# Tuning an antibody Fv against an MbtH protein

The target, an MbtH protein from Sphingomonadales: MPDSITITKAPIGGRYVVTFEPRSISWPSLEFRAHGEAMRCAEARRQVHGWPIEDKTGEGRTNG

The starting antibody Fv: VH: QVQLVESGGGLVQPGRSLRLSCAASGFTFSNFIMHWVRQVPGKGLEWVSGISPSGGTTVYADFVKGRFTIARDNAKNSLFLQMNSLRAEDTALYYCAKLIAYDPATGKTEGVWGQGTTVTVSS VL: AIQMTQSPSSLSASVGDRVTITCRTSQTGSAILNWYQQKPGKAPKLLIYDTSILQSGVPSRFSGSGYGTDFTLTISSLQPEDFATYFCQQFDPLSSAFGQGTKVEIK

Structure prediction before any mutation:
Amino acid sequence: MPDSITITKAPIGGRYVVTFEPRSISWPSLEFRAHGEAMRCAEARRQVHGWPIEDKTGEGRTNG
Amino acid sequence: QVQLVESGGGLVQPGRSLRLSCAASGFTFSNFIMHWVRQVPGKGLEWVSGISPSGGTTVYADFVKGRFTIARDNAKNSLFLQMNSLRAEDTALYYCAKLIAYDPATGKTEGVWGQGTTVTVSS
Amino acid sequence: AIQMTQSPSSLSASVGDRVTITCRTSQTGSAILNWYQQKPGKAPKLLIYDTSILQSGVPSRFSGSGYGTDFTLTISSLQPEDFATYFCQQFDPLSSAFGQGTKVEIK
């Protein structure tokens, strides 16, 4: 069972990746075209599971 | 002990207004997103509106189109739905809901629904 | 707006049957997919959240799975108390959408 969520930017292709930590086959990473989509995915899981979010993209909730 | 109780439903004519209330107890109401969901008897569920814990953000289904306003009063553990310009198709059982969410006070992930309040819009 | 297509709309089954209900979303899964059971005169009861997690107190004969835009609720051996209507739900932080429901009836 995951205990945290990480948002990263893929090195190629401009995709945003939501990863459920620790990684497992049961909880594969999800990819999105926009940071807002990735954040909505992560926020939904935080609300439902209580998993904290670490946004490693530098593009946080307000862009500054 | 967790409970949601809706009130304010009734029979109203088309074009009139009605205000629904929902009283929450047994959980920290101000920590959770709250929702209204409706159901025509014998039909499916329709999400109507949601409101952030602070009340600062509200979202509505397209079919309400500026006719409905969701509000909350966290000091009174109360959720509201102001329904204006009512139409016959708004006739439904209206549920107040805390949809599935993690509660750090209990360590559990649960949702809560009320029993609903009936709105009938008819001439 | 997210569109949810649930199938079948109804099915008839006998006690002990394996029942499968499917839900298809209009877009790939940023949102959480949940399953509800509803009996006449009652509020919906959550069975499964986030595709496959069984809610506390729900029998293990209920299971959920999903791939891309396609999600499945399975009842491995139908019991008399399982005759009800089932709904899928896509859940976002502030909004939601429901499938139209699947009525499971006695054959």
């Amino acid at each position: 069972m995951p205990d945290s969520i990480t948002i990263t930017k893929a090195p190629i292709g401009g995709r945003y990746v939501v990863t459920f930590e620790p990684r497992s086959i049961s909880w594969p990473s999800l990819e999105f075209r926009a940071h807002g989509e990735a954040m909505r995915c992560a926020e939904a899981r935080r609300q439902v599971h209580g998993w904290p979010i670490e946004d490693k993209t530098g593009e946080g909730r307000t862009n500054g | 002990q967790v409970q949601l109780v809706e009130s304010g439903g009734g029979l109203v004519q088309p074009g009139r207004s009605l205000r629904l209330s929902c009283a929450a107890s047994g959980f920290t109401f101000s920590n959770f997103i709250m929702h209204w969901v409706r159901q025509v008897p014998g039909k499916g569920l329709e999400w109507v509106s949601g409101i952030s814990p602070s009340g600062g953000t509200t979202v509505y289904a397209d079919f309400v189109k500026g006719r409905f306003t969701i509000a909350r009063d966290n000091a009174k553990n109360s959720l509201f739905l102001q329904m204006n310009s009512l139409r016959a198709e708004d006739t439904a059982l209206y549920y107040c809901a805390k949809l599935i969410a993690y509660d750090p006070a209990t360590g559990k992930t649960e949702g809560v629904w009320g029993q609903g309040t009936t709105v009938t819009v008819s001439s | 707006a997210i569109q949810m297509t649930q199938s079948p709309s109804s099915l008839s089954a006998s006690v002990g049957d394996r029942v499968t209900i499917t839900c298809r979303t209009s877009q790939t899964g940023s949102a959480i997919l949940n399953w509800y059971q509803q009996k006449p005169g009652k509020a919906p009861k959550l069975l499964i959240y986030d595709t496959s997690i069984l809610q506390s107190g729900v029998p293990s004969r209920f299971s959920g799975s999903g791939y891309g835009t396609d999600f499945t609720l399975t009842i491995s051996s139908l019991q008399p108390e399982d005759f009800a209507t089932y709904f899928c739900q896509q859940f976002d932080p502030l909004s939601s959408a429901f499938g139209q429901g699947t009525k499971v009836e006695i054959k």

The site centred on a target helix bearing C41, A44, R45, Q47, V48 and H49, with M1, W27, F32 and G50 nearby. In the starting design, heavy-chain CDR-H3 met the end of this helix, while the light-chain loops lay along its side.

Antibody residues carry H: for the heavy chain or L: for the light, and are numbered sequentially along each chain. Unprefixed residues belong to the target. Every structure and change in binding described here was predicted, not measured in a lab.

## I to F at H:100, G to P at L:29

Changing I to F at position H:100 and G to P at position L:29 gave a variant that ranked far worse than the start. The phenylalanine lay against V48, as the isoleucine had, while the proline lost glycine's faint touch on F32. H:A101 picked up Q47, but H:Y102 lost its backbone hydrogen bond to V48. A bulkier ring may have nudged CDR-H3, or proline may have constrained CDR-L1.

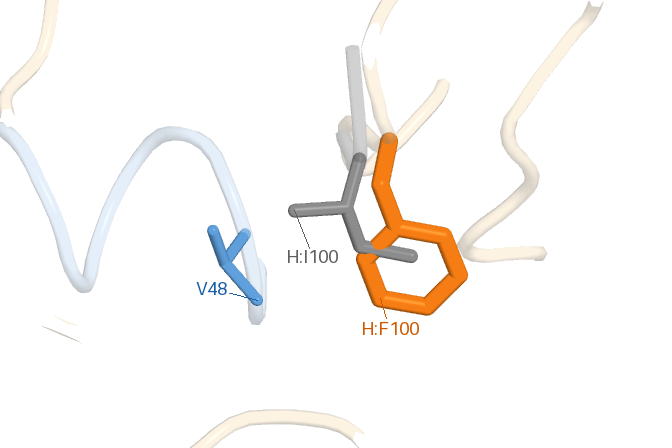
I to F at H:100 beside V48, with the old side chain in gray, the new one in orange and the target in blue. Here and below, any dashes link polar atoms that lie close in one sampled model; only those that persist from model to model count as bonds in the text.

## I to T at H:100, Y to D at H:102

With I to T at position H:100 and Y to D at position H:102, the variant was much less likely to bind, by the model. No reliable pose emerged, so its contacts could not be read. The original residues had covered V48, H49 and G50, and replacing both with smaller, more polar ones plausibly removed too much nonpolar surface.

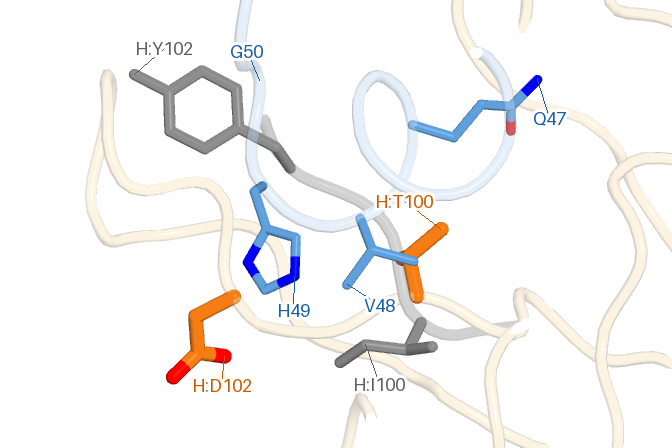
Y to D at H:102 and I to T at H:100, laid onto the earlier design's pose beside Q47, V48, H49 and G50.

## I to H at H:33, T to F at H:109

The pairing of I to H at position H:33 with T to F at position H:109 underperformed badly in silico. Histidine turned a packing contact with Q47 into a hydrogen bond. Phenylalanine reached both V48 and H49 but, lacking a hydroxyl, gave up threonine's hydrogen bond to the V48 backbone. The ring may have been too bulky here, though the histidine could also have been responsible.

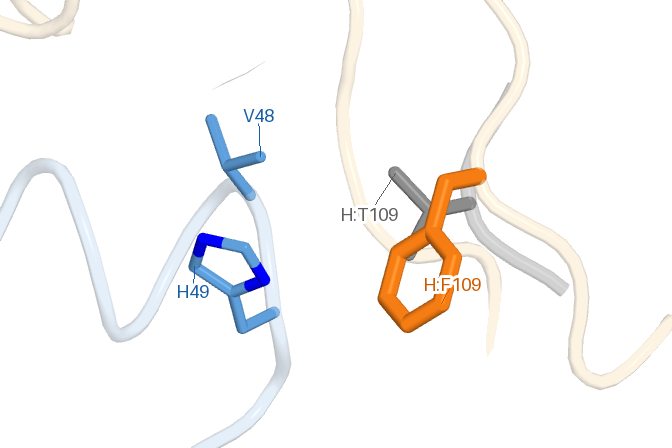
T to F at H:109, shown with V48 and H49.

## Y to R at H:102, T to A at H:109

Y to R at position H:102, together with T to A at position H:109, left the ranking about level, and the starting sequence remained the working design. Arginine kept the backbone hydrogen bonds to Q47 and V48 and still leaned on H49, though not G50. Alanine only grazed V48, and L:Y67 gained a contact with P28. The threonine's hydrogen bond thus looked dispensable in this pairing, and H:102 seemed to work largely through its main chain.

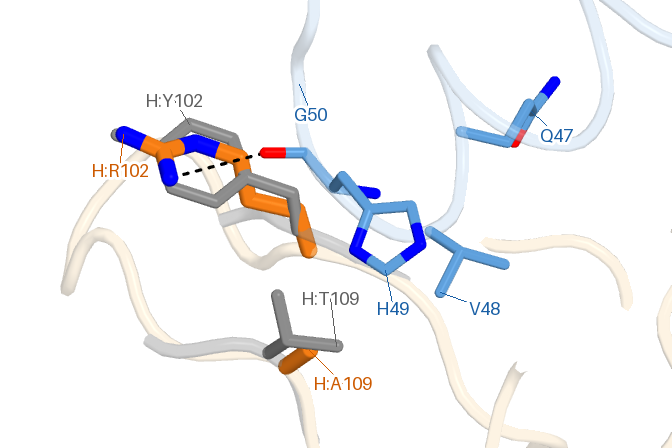
Y to R at H:102 and T to A at H:109, near Q47, V48, H49 and G50.

## G to D at H:111, A to F at L:31

A variant with G to D at position H:111 and A to F at position L:31 ranked better and became the working design. Neither residue at H:111 held a lasting contact with the target. At L:31, a marginal touch on R45 became a hydrogen bond from the binder's backbone. Since the ring did not make that bond, it may have helped by settling the loop, but an indirect benefit from the aspartate was also possible.

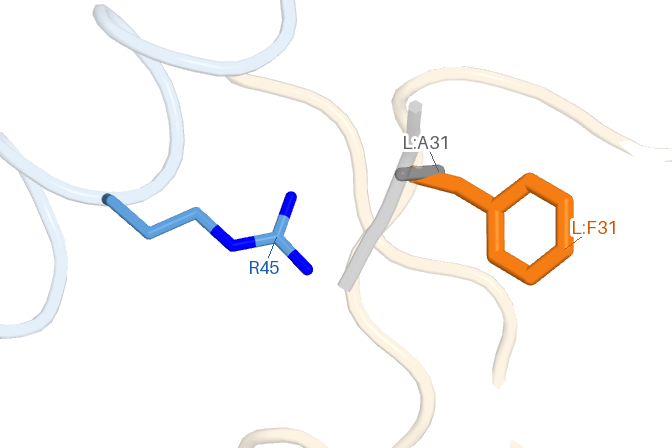
A to F at L:31, next to R45.

## I to Y at H:33, I to T at L:32

Changing I to Y at position H:33 and I to T at position L:32 dropped the variant far down the ranking. Tyrosine made fuller contact with Q47, and threonine still met A44, R45 and V48, though with less hydrocarbon to offer that largely nonpolar patch. The surroundings shifted: L:S30 lost R40 and its backbone bond to R45, and H:Y102 lost its bond to V48. A new backbone bond from L:G29 to R45 and a salt bridge from L:D92 to R40 apparently did not compensate.

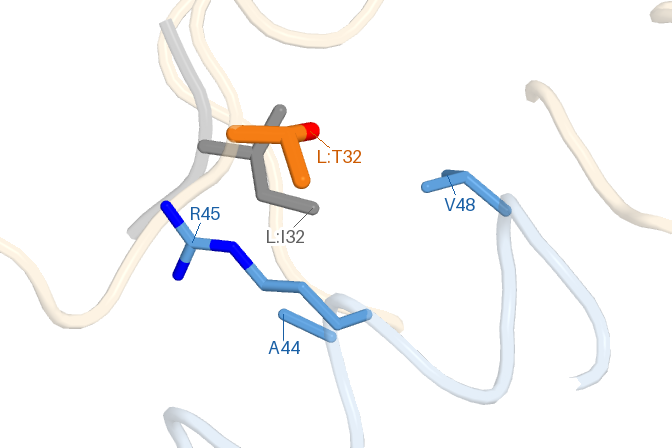
I to T at L:32, among A44, R45 and V48.

## S to F at L:30, F to Y at L:91

The model judged the variant with S to F at position L:30 and F to Y at position L:91 less likely to bind. Phenylalanine at L:30 retained serine's contacts with F32, R40 and C41, along with the backbone bond to R45. Tyrosine kept V48 but let go of Q47, while L:D92 formed a salt bridge with R40. Crowding at L:30 or an awkward hydroxyl at L:91 was conceivable, but the contacts gave no clear explanation.

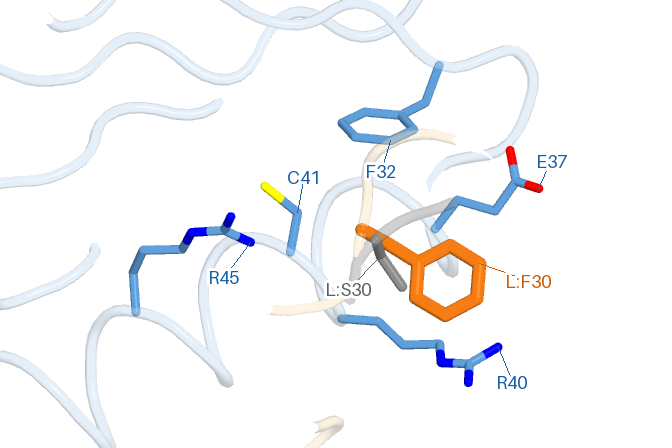
S to F at L:30, with F32, E37, R40, C41 and R45.

## F to Y at L:31, F to M at L:91

F to Y at position L:31 and F to M at position L:91 made little difference in silico, and neither was kept. Tyrosine preserved the backbone bond to R45, as might be expected from so similar a ring. Methionine only brushed A44, Q47 and V48, where phenylalanine had rested against the latter two. A flexible hydrophobic side chain seemed tolerable at L:91, at least in this combination.

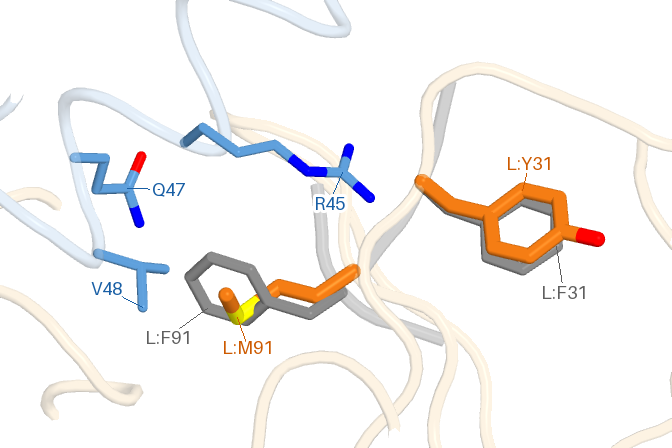
F to M at L:91 and F to Y at L:31, shown with R45, Q47 and V48.

## Y to N at H:102, S to D at L:30

Combining Y to N at position H:102 with S to D at position L:30 produced a variant that ranked worse. Asparagine still touched H49 and G50, kept the backbone bond to Q47 and added a bond to the H49 backbone, but the one to V48 disappeared. Aspartate stayed on F32 and C41, traded R40 for the target's L30, and formed a salt bridge with R45. Meanwhile, both L:30 and L:F31 lost their backbone bonds to R45, suggesting that the charge pair was a poor substitute.

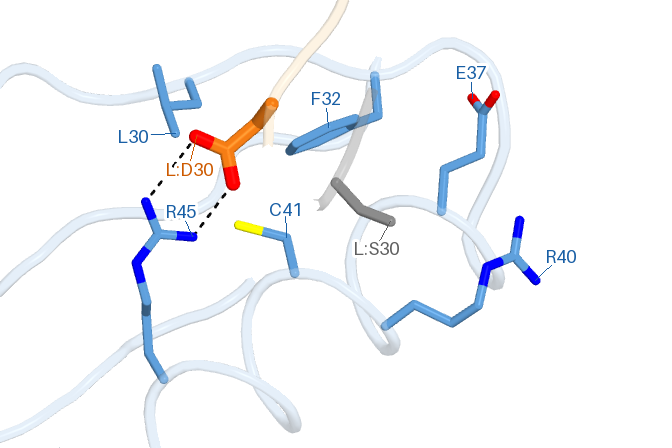
S to D at L:30, with target residues L30, F32, E37, R40, C41 and R45.

## Y to R at L:49, I to T at L:53

The variant carrying Y to R at position L:49 and I to T at position L:53 fell well short of the working design in silico. Arginine occupied the framework tyrosine's place against V48 and H49, putting a charge beside a hydrophobic side chain. Threonine scarcely reached M1 and W27, which isoleucine had covered. H:Y102 also lost its backbone bond to V48. Either change could have weakened the nonpolar packing.

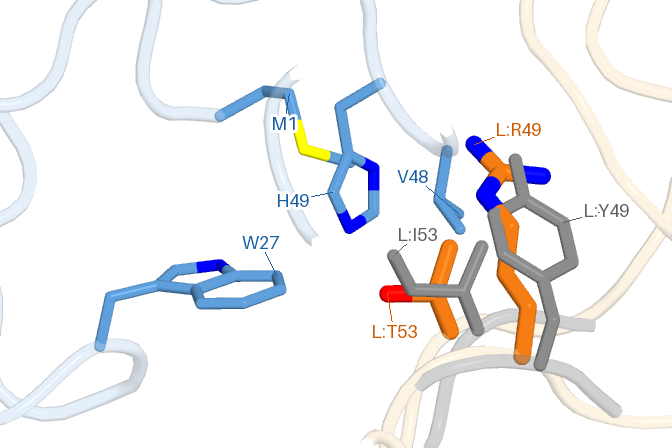
Y to R at L:49 and I to T at L:53, facing M1, W27, V48 and H49.

## I to T at H:33, Y to F at L:49

With I to T at position H:33 and Y to F at position L:49, the variant outperformed the working design in silico, and both changes were carried forward. Threonine just skimmed Q47, as isoleucine had by this stage, and phenylalanine kept the contacts with V48 and H49. The differences lay elsewhere: L:F91 gained A44, L:P93 gained R40 and E43, and L:D50 lost its salt bridge with R45. Removing a hydroxyl or trimming H:33 may have let CDR-L3 sit closer to the helix.

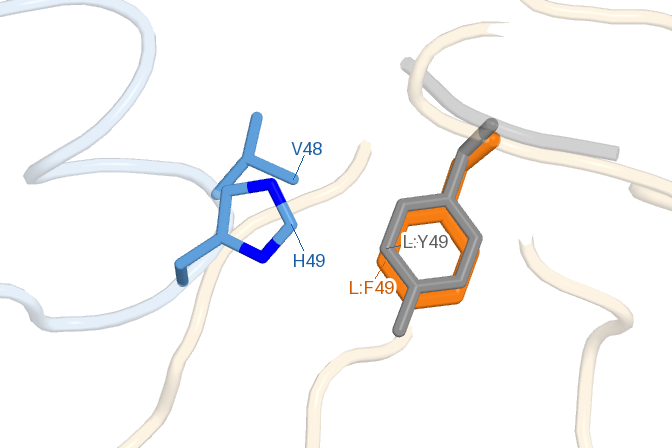
Y to F at L:49, against V48 and H49.

## I to L at L:53, P to W at L:93

I to L at position L:53, paired with P to W at position L:93, ranked much worse. Leucine held W27 and added M1. Proline had nestled against R40, E43 and A44 with a backbone hydrogen bond to Q47, whereas tryptophan kept only E43. H:T33 and L:F91 gained contacts with Q47, and L:D92 with R40. Even so, the loss of proline's compact fit seemed the likelier cause of the drop.

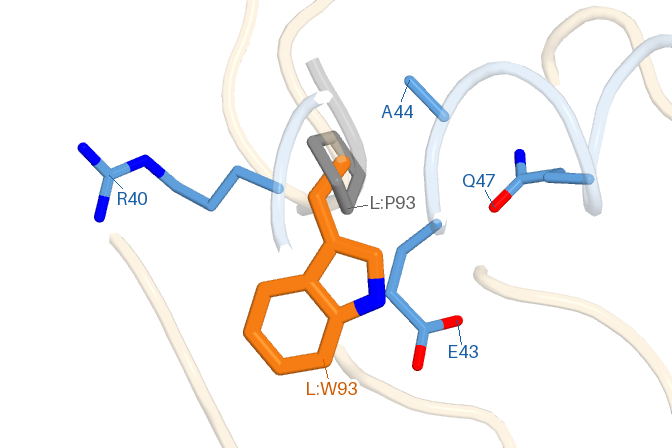
P to W at L:93, beside R40, E43, A44 and Q47.

## Y to W at H:102, S to D at L:30

Changing Y to W at position H:102 and S to D at position L:30 made binding less likely, by the model. Tryptophan reproduced tyrosine's contacts, backbone bonds included. Aspartate kept serine's packing partners, added E37 and this time formed its salt bridge with R40, while L:D50 regained its bridge to R45. The backbone bond from L:30 to R45 again vanished. That loss, or a negative charge near E37, may have hurt, although aspartate was never tried alone.

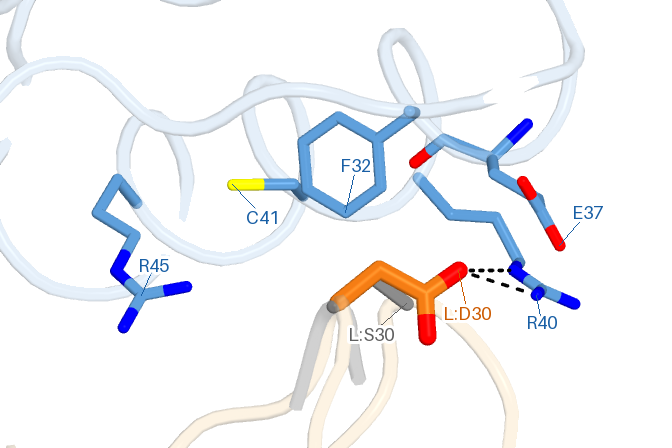
S to D at L:30, surrounded by F32, E37, R40, C41 and R45.

## I to Y at L:32, P to Q at L:93

Predicted binding fell sharply with I to Y at position L:32 and P to Q at position L:93. Tyrosine still contacted A44, R45 and V48. Glutamine touched A44 and Q47 but lost R40, E43 and the backbone bond to Q47. The bonds from H:Y102 to V48 and from L:F31 to R45 went too, as did the contact of L:S30 with F32. Although L:D50 recovered its R45 salt bridge and L:I53 reached M1, a bulky ring or a looser CDR-L3 may have unseated the loops.

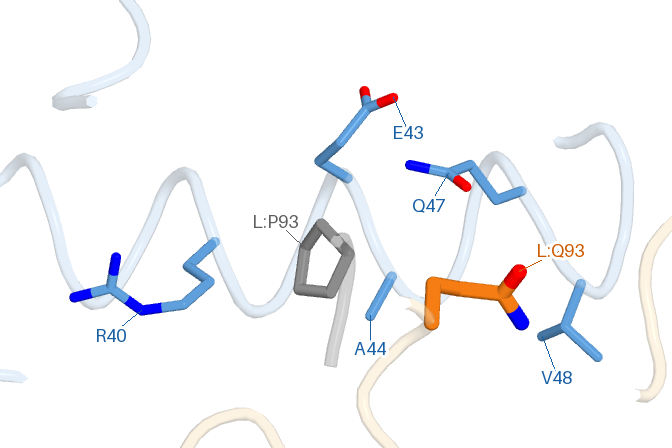
P to Q at L:93, shown with R40, E43, A44, Q47 and V48.

## D to N at L:50, F to L at L:91

The variant with D to N at position L:50 and F to L at position L:91 ranked far below the working design. The model could not place it with confidence. Aspartate had lain against W27 and hydrogen-bonded to H49, while phenylalanine had covered A44 and V48. Because methionine had been tolerated at L:91, suspicion fell on the lost negative charge near R45 and H49, though branched leucine might simply have fitted poorly.

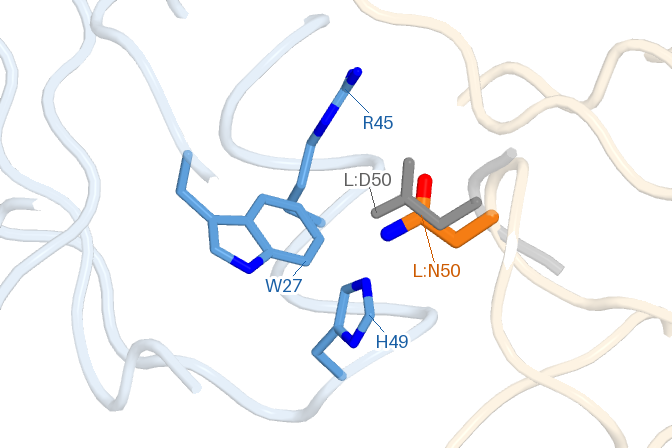
D to N at L:50, laid onto the earlier design's pose near W27, R45 and H49.

## The final design

The best design combined I to T at position H:33, G to D at position H:111, A to F at position L:31 and Y to F at position L:49. It ranked better than the start, and its interface was predicted with confidence.

Its sequence: VH: QVQLVESGGGLVQPGRSLRLSCAASGFTFSNFTMHWVRQVPGKGLEWVSGISPSGGTTVYADFVKGRFTIARDNAKNSLFLQMNSLRAEDTALYYCAKLIAYDPATGKTEDVWGQGTTVTVSS VL: AIQMTQSPSSLSASVGDRVTITCRTSQTGSFILNWYQQKPGKAPKLLIFDTSILQSGVPSRFSGSGYGTDFTLTISSLQPEDFATYFCQQFDPLSSAFGQGTKVEIK

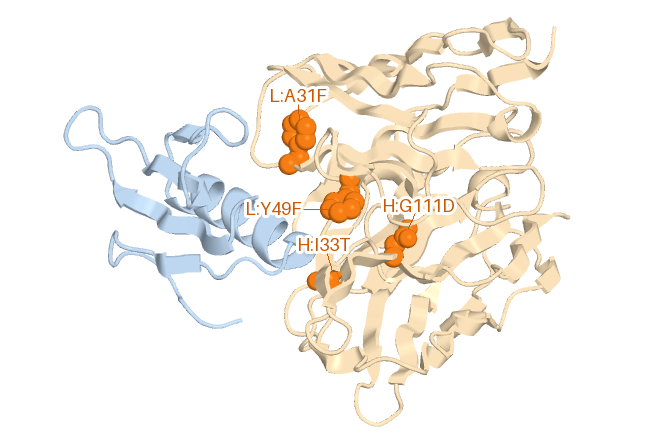
The final complex, with the target in pale blue, the binder in pale orange and the side chains that differ from the start as orange spheres.

## What this target wants from a binder

Because the changes came in pairs, preferences at single positions remain inferences. The predictions favor a snug, mostly hydrophobic collar around V48, formed by H:I100, H:T109, L:I32, L:F49 and L:F91, with L:I53 covering W27. Alanine at H:109 and methionine at L:91 were tolerated.

They also favor hydrogen bonds made by the binder's backbone: H:102 to Q47 and V48, L:30 and L:31 to R45, and L:93 to Q47. The side chains that suited this arrangement were a large one such as tyrosine or arginine at H:102, small neutral serine at L:30, an aromatic at L:31 and proline at L:93. Aspartate at L:50, bonded to H49, also looked worth keeping.

The predictions argue against aromatic rings at H:33, H:100, H:109 or L:32, threonine in place of the isoleucines at H:100, L:32 or L:53, and charge at L:30 or L:49. Extra salt bridges to R40 or R45 appeared only in variants that ranked worse, so the model favors preserving close packing and backbone bonds over adding charge pairs.